# A helical minibinder against the flagellar chaperone FliS

A tyrosine stands out among the leucines, isoleucines and valine that line this helical site on FliS, a flagellar secretion chaperone from Burkholderiales. Its aromatic ring offers a broad surface for nonpolar side chains to rest against.

Target sequence: MFAAANPFRTPSFNAQSNAYRQIGVTSAVDGANPHRLVGMLYEGLLESIAEARGALRTGNVEMKCRSVSRAVRIVEEGLKGGLDLQSGGEIAANLSLVYGYVSQRLTMANLQNDDAMLQQCAELIQPLREAWTQIGAAVAAQPLVVNG

Starting binder, 72 residues: DILEELDELIEAAKRMKNFVRKKLKKAKESGDDDDETQALIAALRALLSAFDKVEKKFKKIKKEEEEAAADQ

Here is the predicted structure of the unmutated complex.
């Protein structure tokens, strides 16, 4: 039931796991179920954005560019690329639009050194990560009451 | 046009909310009280809340863009 509503459940998640391994996430990704994998992508994305913002504040251009590049790859290859547009239906299609906007804004923020754009990206991703965490807890344990 | 793109994103968030609402209504109407059904309901509520927040954030971004354009 829940698996049918999961826009990330596709064979392409295995290909995304290999790409993610190359950026330093190896043993956890190899043993993680698809839910854990997506959770790690959200956390990595938020961490990369936070690193980019810190680097921007300290004038560390090289770190900022590396951090934004990592964030863009997580969005494009991990989150957006992991969507099952054929069987994920309306949810997958609409999430793809949201992820595309985030990727575009991350790239623009990097070019313009715009901290507010980086903050906007994190604020769009945060509620998705929170819901994903709550979904995992609800599936693995007692039902949770969600207070918005 | 940035405002048109933001309108499309707001509508995308609304479509995701509507989809989740329909699934939530169906799950509640089943009448099943088992753990799997309750877990599904909790997951759908979490998604609805998240998509509502995404919609509100795009609306805020759009309002900021409209204010910037008016200041030109």
């Amino acid at each position: 039931m829940f698996a049918a509503a999961n826009p990330f459940r596709t064979p392409s998640f295995n290909a995304q796991s290999n790409a993610y391994r190359q950026i330093g996430v190896t043993s956890a990704v190899d043993g993680a179920n698809p839910h854990r994998l997506v959770g790690m992508l959200y956390e990595g994305l938020l961490e990369s954005i936070a690193e980019a913002r810190g680097a921007l504040r300290t004038g560390n251009v090289e770190m900022k560019c590396r951090s934004v590049s990592r964030a863009v790859r997580i969005v494009e290859e991990g989150l957006k690329g992991g969507l099952d547009l054929q069987s994920g239906g309306e949810i997958a299609a609409n999430l793809s639009l949201v992820y595309g906007y985030v990727s575009q804004r991350l790239t623009m923020a990097n070019l313009q050194n715009d901290d507010a754009m980086l903050q906007q990206c994190a604020e769009l991703i945060q509620p998705l990560r929170e819901a994903w965490t709550q979904i995992g807890a609800a599936v693995a344990a007692q039902p949770l009451v969600v207070n918005g | 046009d940035i405002l048109e793109e933001l309108d499309e994103l707001i509508e995308a968030a609304k479509r995701m909310k509507n989809f989740v609402r329909k699934k939530l209504k169906k799950a509640k109407e089943s009448g099943d009280d088992d753990d799997e059904t309750q877990a599904l309901i909790a997951a759908l509520r979490a998604l609805l809340s998240a998509f509502d927040k995404v919609e509100k954030k795009f609306k805020k971004i759009k309002k900021e863009e409209e204010e910037a354009a008016a200041d030109q």

The starting design laid two helices across the site. The first ran along the target from Glu90 to that tyrosine, Tyr101, while the second followed Gln120 to Ala138 and also reached across to Ile91, Val98 and Tyr101.

All structures and outcomes were computed, not measured, with each effect judged by comparing predicted interfaces. Every step applied one or two substitutions to the running best, initially the starting design.

## The nonpolar core and its borders

Step 1 made V54A in the binder's second helix, where Val54 rested against target Leu128. Predicted binding was weaker, and the substitution was dropped. The variant could not be placed on the target with confidence, so its contacts were unknown. Removing two methyl groups may have left a gap over the leucine.

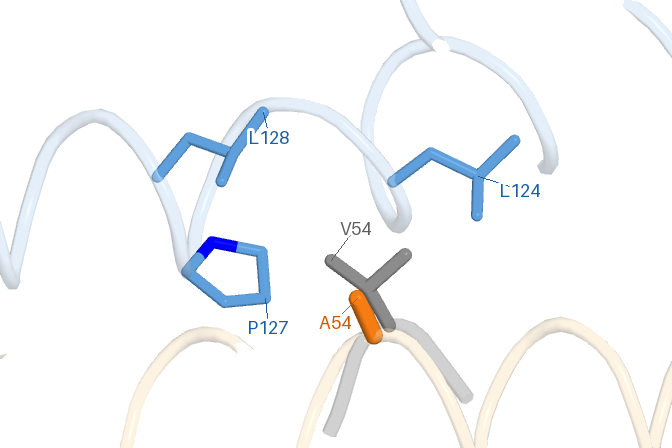
V54A near target Leu124, Pro127 and Leu128, with the old side chain in gray, the new one in orange and target residues in blue. Throughout, dashed lines are the polar contacts of just the one model drawn; the text follows the consensus of the predictions, so the two can differ.

Step 2 tried R15I in the first helix. Arg15 lay against target Glu90 and Asn94 and hydrogen-bonded to the latter. Predicted binding was essentially unchanged, and arginine stayed. Isoleucine kept the packing against Asn94 without the hydrogen bond, while binder Asp35 picked up a contact with target Gln142. The hydrogen bond seemed dispensable as long as a side chain still covered Asn94.

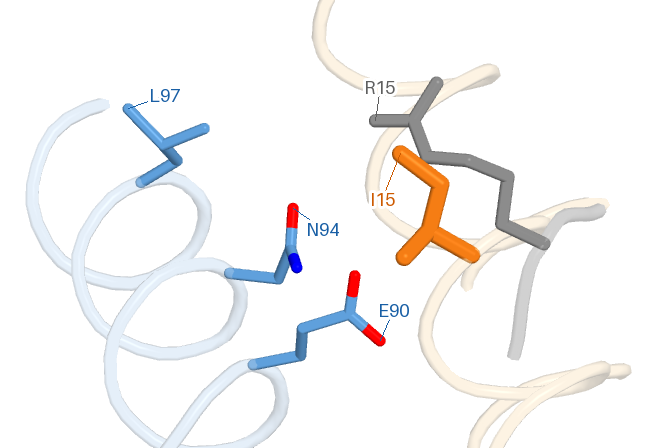
R15I beside target Glu90, Asn94 and Leu97.

Step 3 combined M16H and A46L. Binder Met16 sat among target Ile91, Asn94 and Leu95, and Ala46, on the second helix, faced target Ala131 and Gln134. The pair weakened predicted binding and was discarded. No reliable binding arrangement emerged. A polar histidine ring may suit methionine's largely nonpolar niche poorly, but its effect could not be separated from the leucine's.

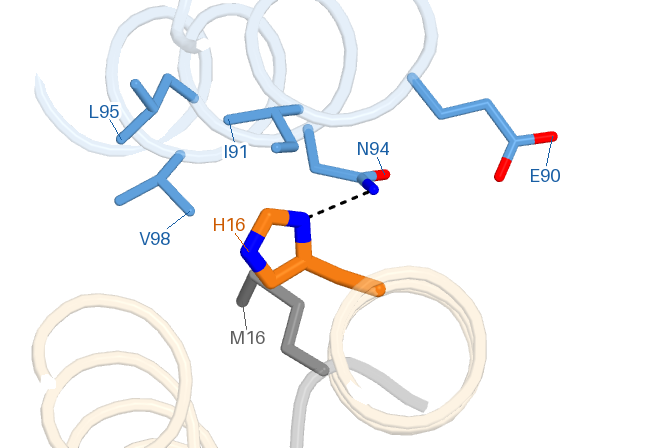
M16H among target Ile91, Asn94, Leu95 and Val98.

In step 4, L6V and L47A shortened two binder leucines, which touched target Tyr101 and Ile135 respectively. The variant was predicted to bind more weakly, so both leucines remained. Its position on the target was uncertain. Either substitution, or both, could have removed useful nonpolar packing.

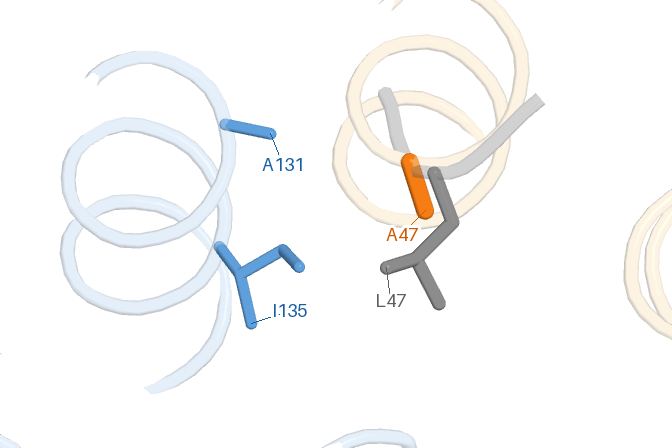
L47A with target Ala131 and Ile135.

Step 5 introduced L9F in the first helix, where Leu9 met target Leu97 and Tyr101. Weaker predicted binding followed, and leucine was retained. The modelled complex was too uncertain to read contacts from. A rigid phenyl ring may have been too large or poorly shaped for this space, even with an aromatic neighbour.

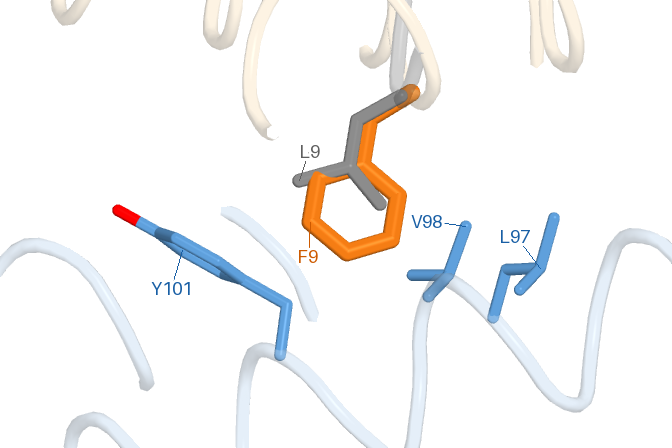
L9F laid onto the earlier design's pose, near target Leu97, Val98 and Tyr101.

Step 6 paired M16L with F58M. Met16 contacted target Ile91, Asn94 and Leu95, while binder Phe58 spanned target Val98, Tyr101 and Leu124. Predicted binding weakened, and neither substitution was kept. The binder found no dependable placement. Both new side chains were hydrophobic, which suggested that shape also mattered in at least one of these positions.

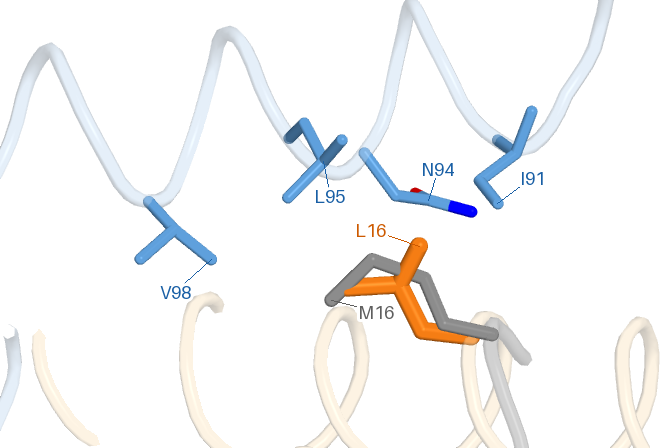
M16L surrounded by target Ile91, Asn94, Leu95 and Val98.

A43L and A50G, in step 7, replaced second-helix alanines that lay against target Ile135 and Pro127 respectively. Binding was predicted to be weaker, and the alanines stayed. With no trustworthy complex to inspect, the cause remained open: leucine might have crowded a close approach, or glycine might have loosened the helix.

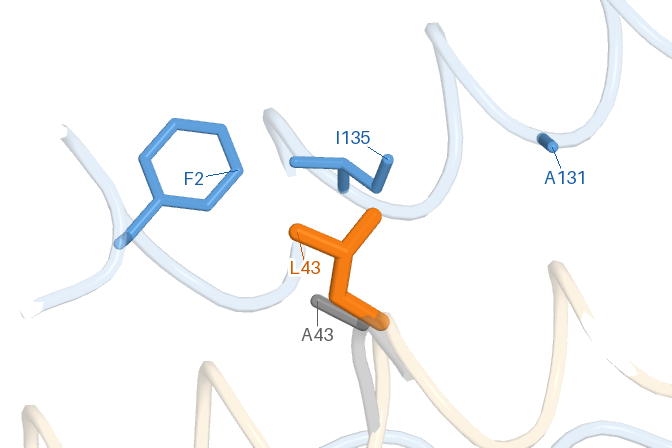
A43L overlaid on the earlier design's pose, with target Phe2, Ala131 and Ile135.

Step 8 made A50S and I61L, at binder positions touching target Pro127 and Gln120 respectively. This pair gave weaker predicted binding and was set aside. The new contacts could not be assigned reliably. Serine would bring a hydroxyl beside a nonpolar proline ring, and leucine would move a side-chain branch, so either could have disturbed the fit.

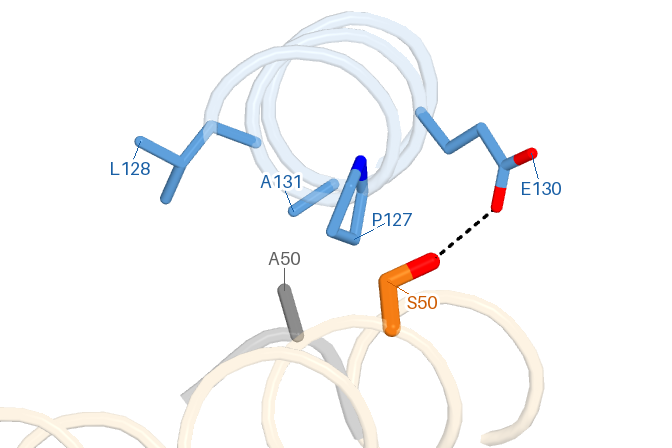
A50S near target Pro127, Leu128, Glu130 and Ala131.

Step 9 tested F51M alone. Binder Phe51 bridged two stretches of target helix by touching Ile91 and Leu128. Predicted binding fell, leaving the starting design as the running best. The variant's docking was unresolved, but a slender, flexible methionine probably could not fill the space as the ring had.

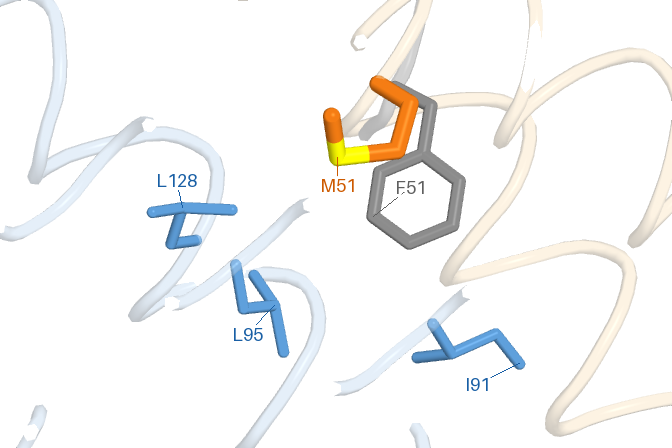
F51M with target Ile91, Leu95 and Leu128.

## The polar rim

Step 10 replaced two glutamates at opposite ends of the second helix's binding face, through E36A and E64Q. Glu36 had no consistent contact with the target, and Glu64 only grazed target Gln120. Predicted binding became much stronger, and the variant took over as the running best.

Ala36 just brushed target Gln142, while Gln64 formed a hydrogen bond to Gln120. Glutamine's amide can both donate and accept hydrogen bonds, which may have made it a better partner there. Removing two negative charges from an acidic binder, or adding a helix-favoring alanine, may also have helped. Neither substitution was tested alone, so the gain belonged to the pair.

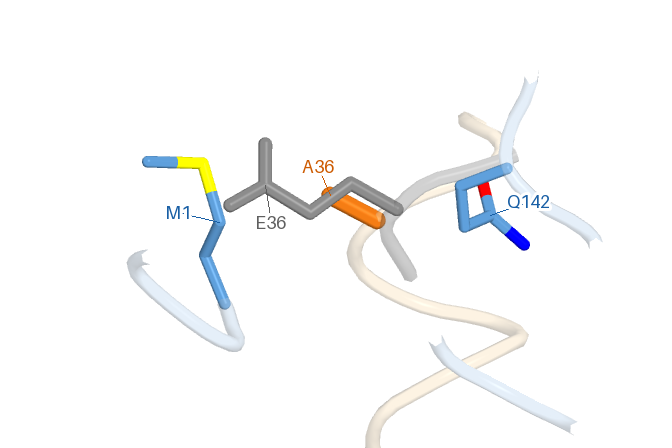
E36A with target Met1 and Gln142.

Step 11 applied R15N to this new background, in which Arg15 still leaned on target Asn94 and hydrogen-bonded to it. The result was weaker predicted binding, so arginine was kept. Asparagine hardly reached Asn94. Considered alongside the neutral isoleucine substitution, although that came in an earlier background, this suggested that the position needed enough hydrocarbon to pack against Asn94, and that a polar group alone was insufficient.

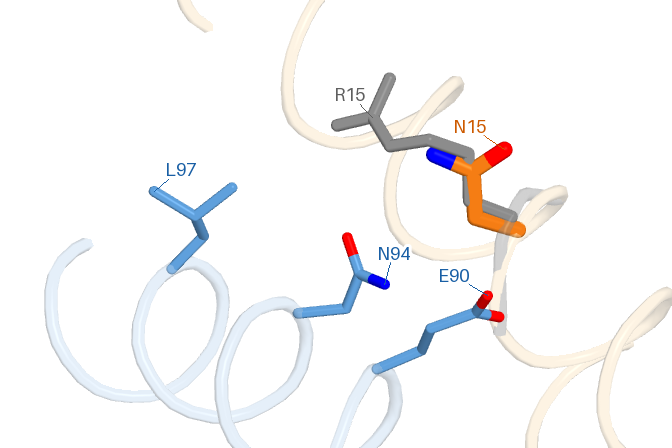
R15N beside target Glu90, Asn94 and Leu97.

Step 12 made D35G near the start of the second helix, where Asp35 was linked to target Gln142 by a backbone hydrogen bond. Predicted binding strengthened, and D35G was carried forward with E36A and E64Q. Glycine made only a glancing contact with Gln142, but far along the interface binder Leu9 gained target Val98. Losing another negative charge, or freeing the backbone, might have let the helices settle differently. The local contacts did not explain the gain.

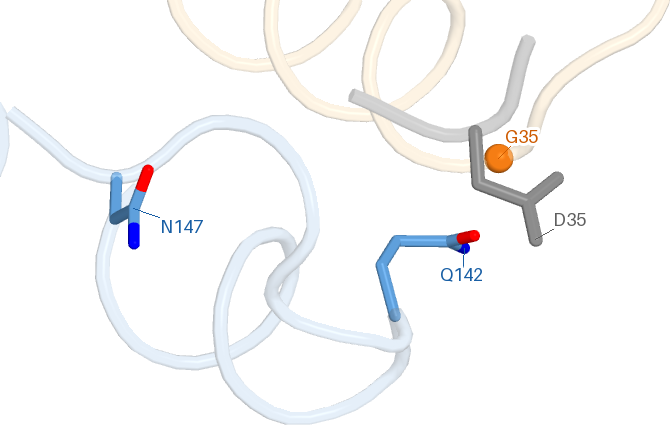
D35G near target Gln142 and Asn147.

## Around target Tyr101

Step 13 placed L6P in the first helix, at a leucine that rested on target Tyr101. Predicted binding was far weaker, and the substitution was rejected. Proline made no lasting contact with the target. It also lacks the backbone amide hydrogen that helices use for hydrogen bonding, so it probably distorted the helix as well as uncovering part of the tyrosine.

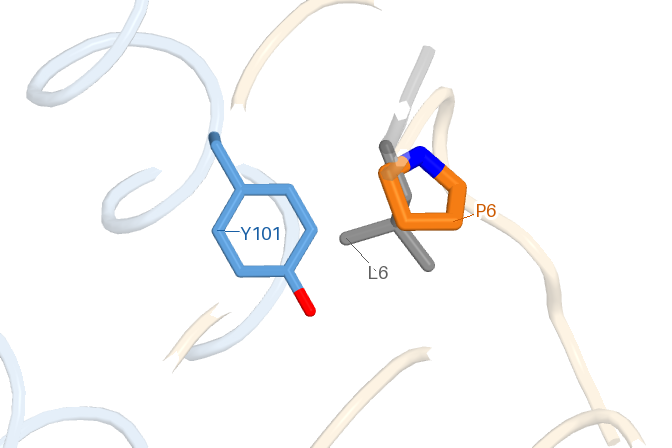
L6P opposite target Tyr101.

In step 14, F58L replaced the binder ring that touched target Val98, Tyr101 and Leu124. The modelled binding was weaker, and phenylalanine stayed. Leucine held only Leu124, and a new contact between binder Ile61 and that same residue did not compensate. The ring's reach across to Val98 and Tyr101 seemed important, a reading also consistent with the earlier pair containing F58M.

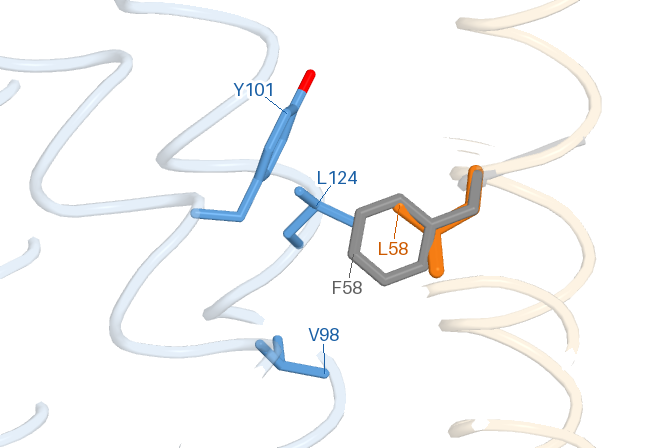
F58L among target Val98, Tyr101 and Leu124.

## Along the binder's second helix

Step 15 tried A46I, where alanine faced target Ala131 and Gln134. Stronger predicted binding brought this substitution into the running best. Isoleucine kept both contacts and added target Ile135. Elsewhere, binder Ile61 gained target Leu124, while binder Ala50 lost target Pro127 and binder Lys53 lost a salt bridge to target Glu130.

The added nonpolar packing apparently outweighed those losses. There was evidently room for a larger side chain here, so the result of step 3 may have come from M16H or from leucine's different shape.

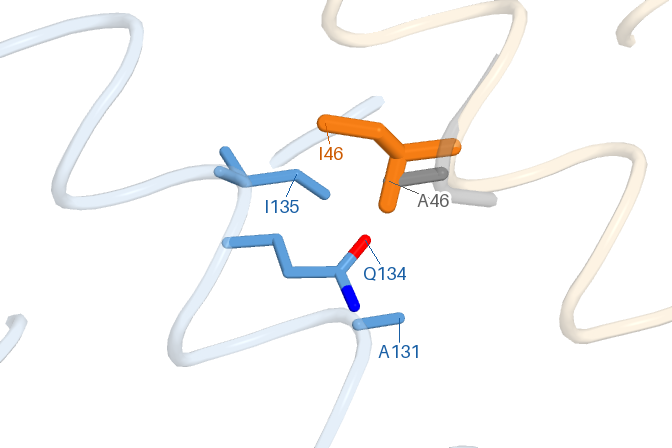
A46I against target Ala131, Gln134 and Ile135.

Step 16 made A39V, at a binder alanine that now lay against target Gln142. Predicted binding came out weaker, and alanine was retained. Valine kept Gln142 and added target Val139, so lost contacts were not the explanation. Its branched side chain may have fitted awkwardly, or its lower preference for helices may have cost more than the contact returned.

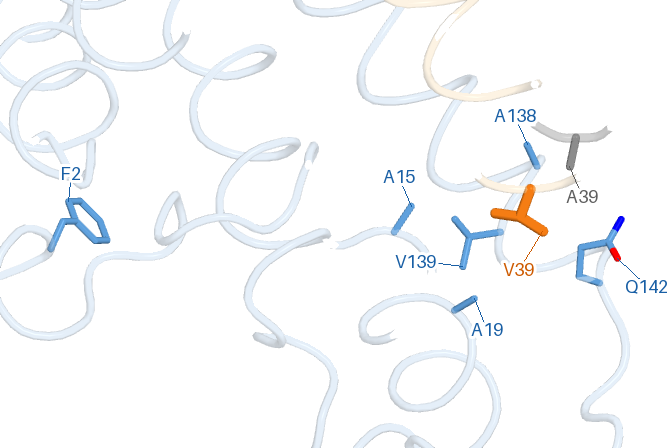
A39V near target Ala138, Val139 and Gln142, with Phe2, Ala15 and Ala19 also drawn.

Step 17 introduced K60R at a binder lysine with no persistent target contact. Predicted binding stayed about level, and the running best was left as it was. Arginine did not engage the target either, and exchanging one positive side chain for another away from the interface presumably changed little.

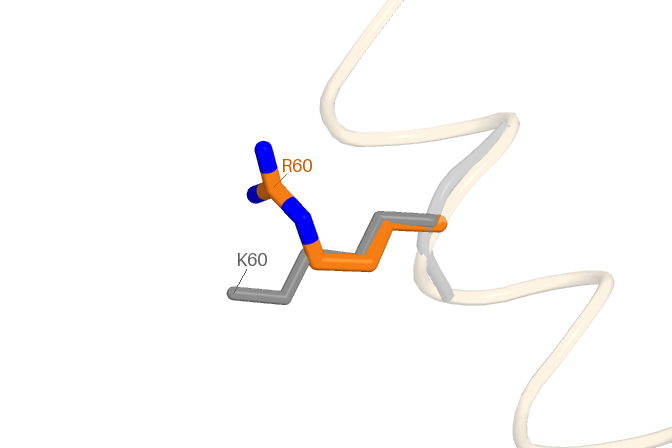
K60R, with no target residue close enough to be drawn.

## The whole interface

The best design overall carried D35G, E36A, A46I and E64Q. Its predicted binding was much stronger than that of the starting design, and its interface was modelled with confidence.

Final sequence: DILEELDELIEAAKRMKNFVRKKLKKAKESGDDDGATQALIAALRILLSAFDKVEKKFKKIKKQEEEAAADQ

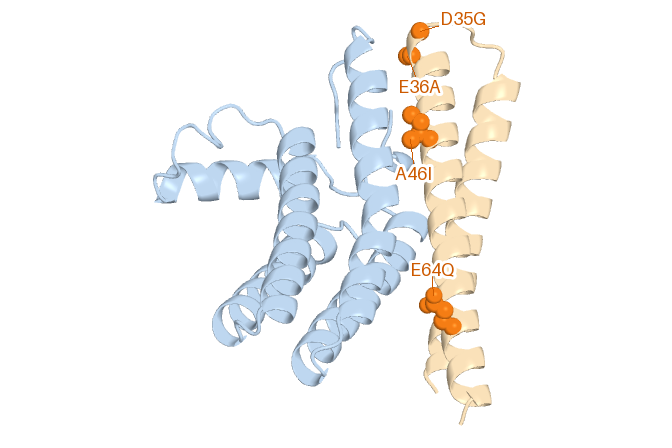
The final complex, with the target in pale blue, the binder in pale orange and the side chains that differ from the start as orange spheres.

The predictions favored a binder with a closely fitted nonpolar core. Phenylalanines at binder positions 51 and 58 bridged the target's helices, the first between Ile91 and Leu128 and the second from Val98 and Tyr101 to Leu124. Leucine was preferred to phenylalanine at position 9, and valine to alanine at 54. At 46, isoleucine improved on alanine and reached target Ile135. Binder Leu6, Met16 and Leu47, and the alanines at 43 and 50, also appeared worth keeping, though that evidence came only from paired substitutions or from proline.

At the rim, the predictions favored a side chain at binder position 15 able to cover target Asn94, glycine over aspartate at 35, and alanine over valine at 39. Alanine at 36 together with glutamine at 64, which hydrogen-bonded to target Gln120, was strongly preferred to two glutamates. The changes to avoid, by these predictions, were trimming core side chains, replacing the bridging rings with methionine or leucine, and putting proline in the helix facing Tyr101.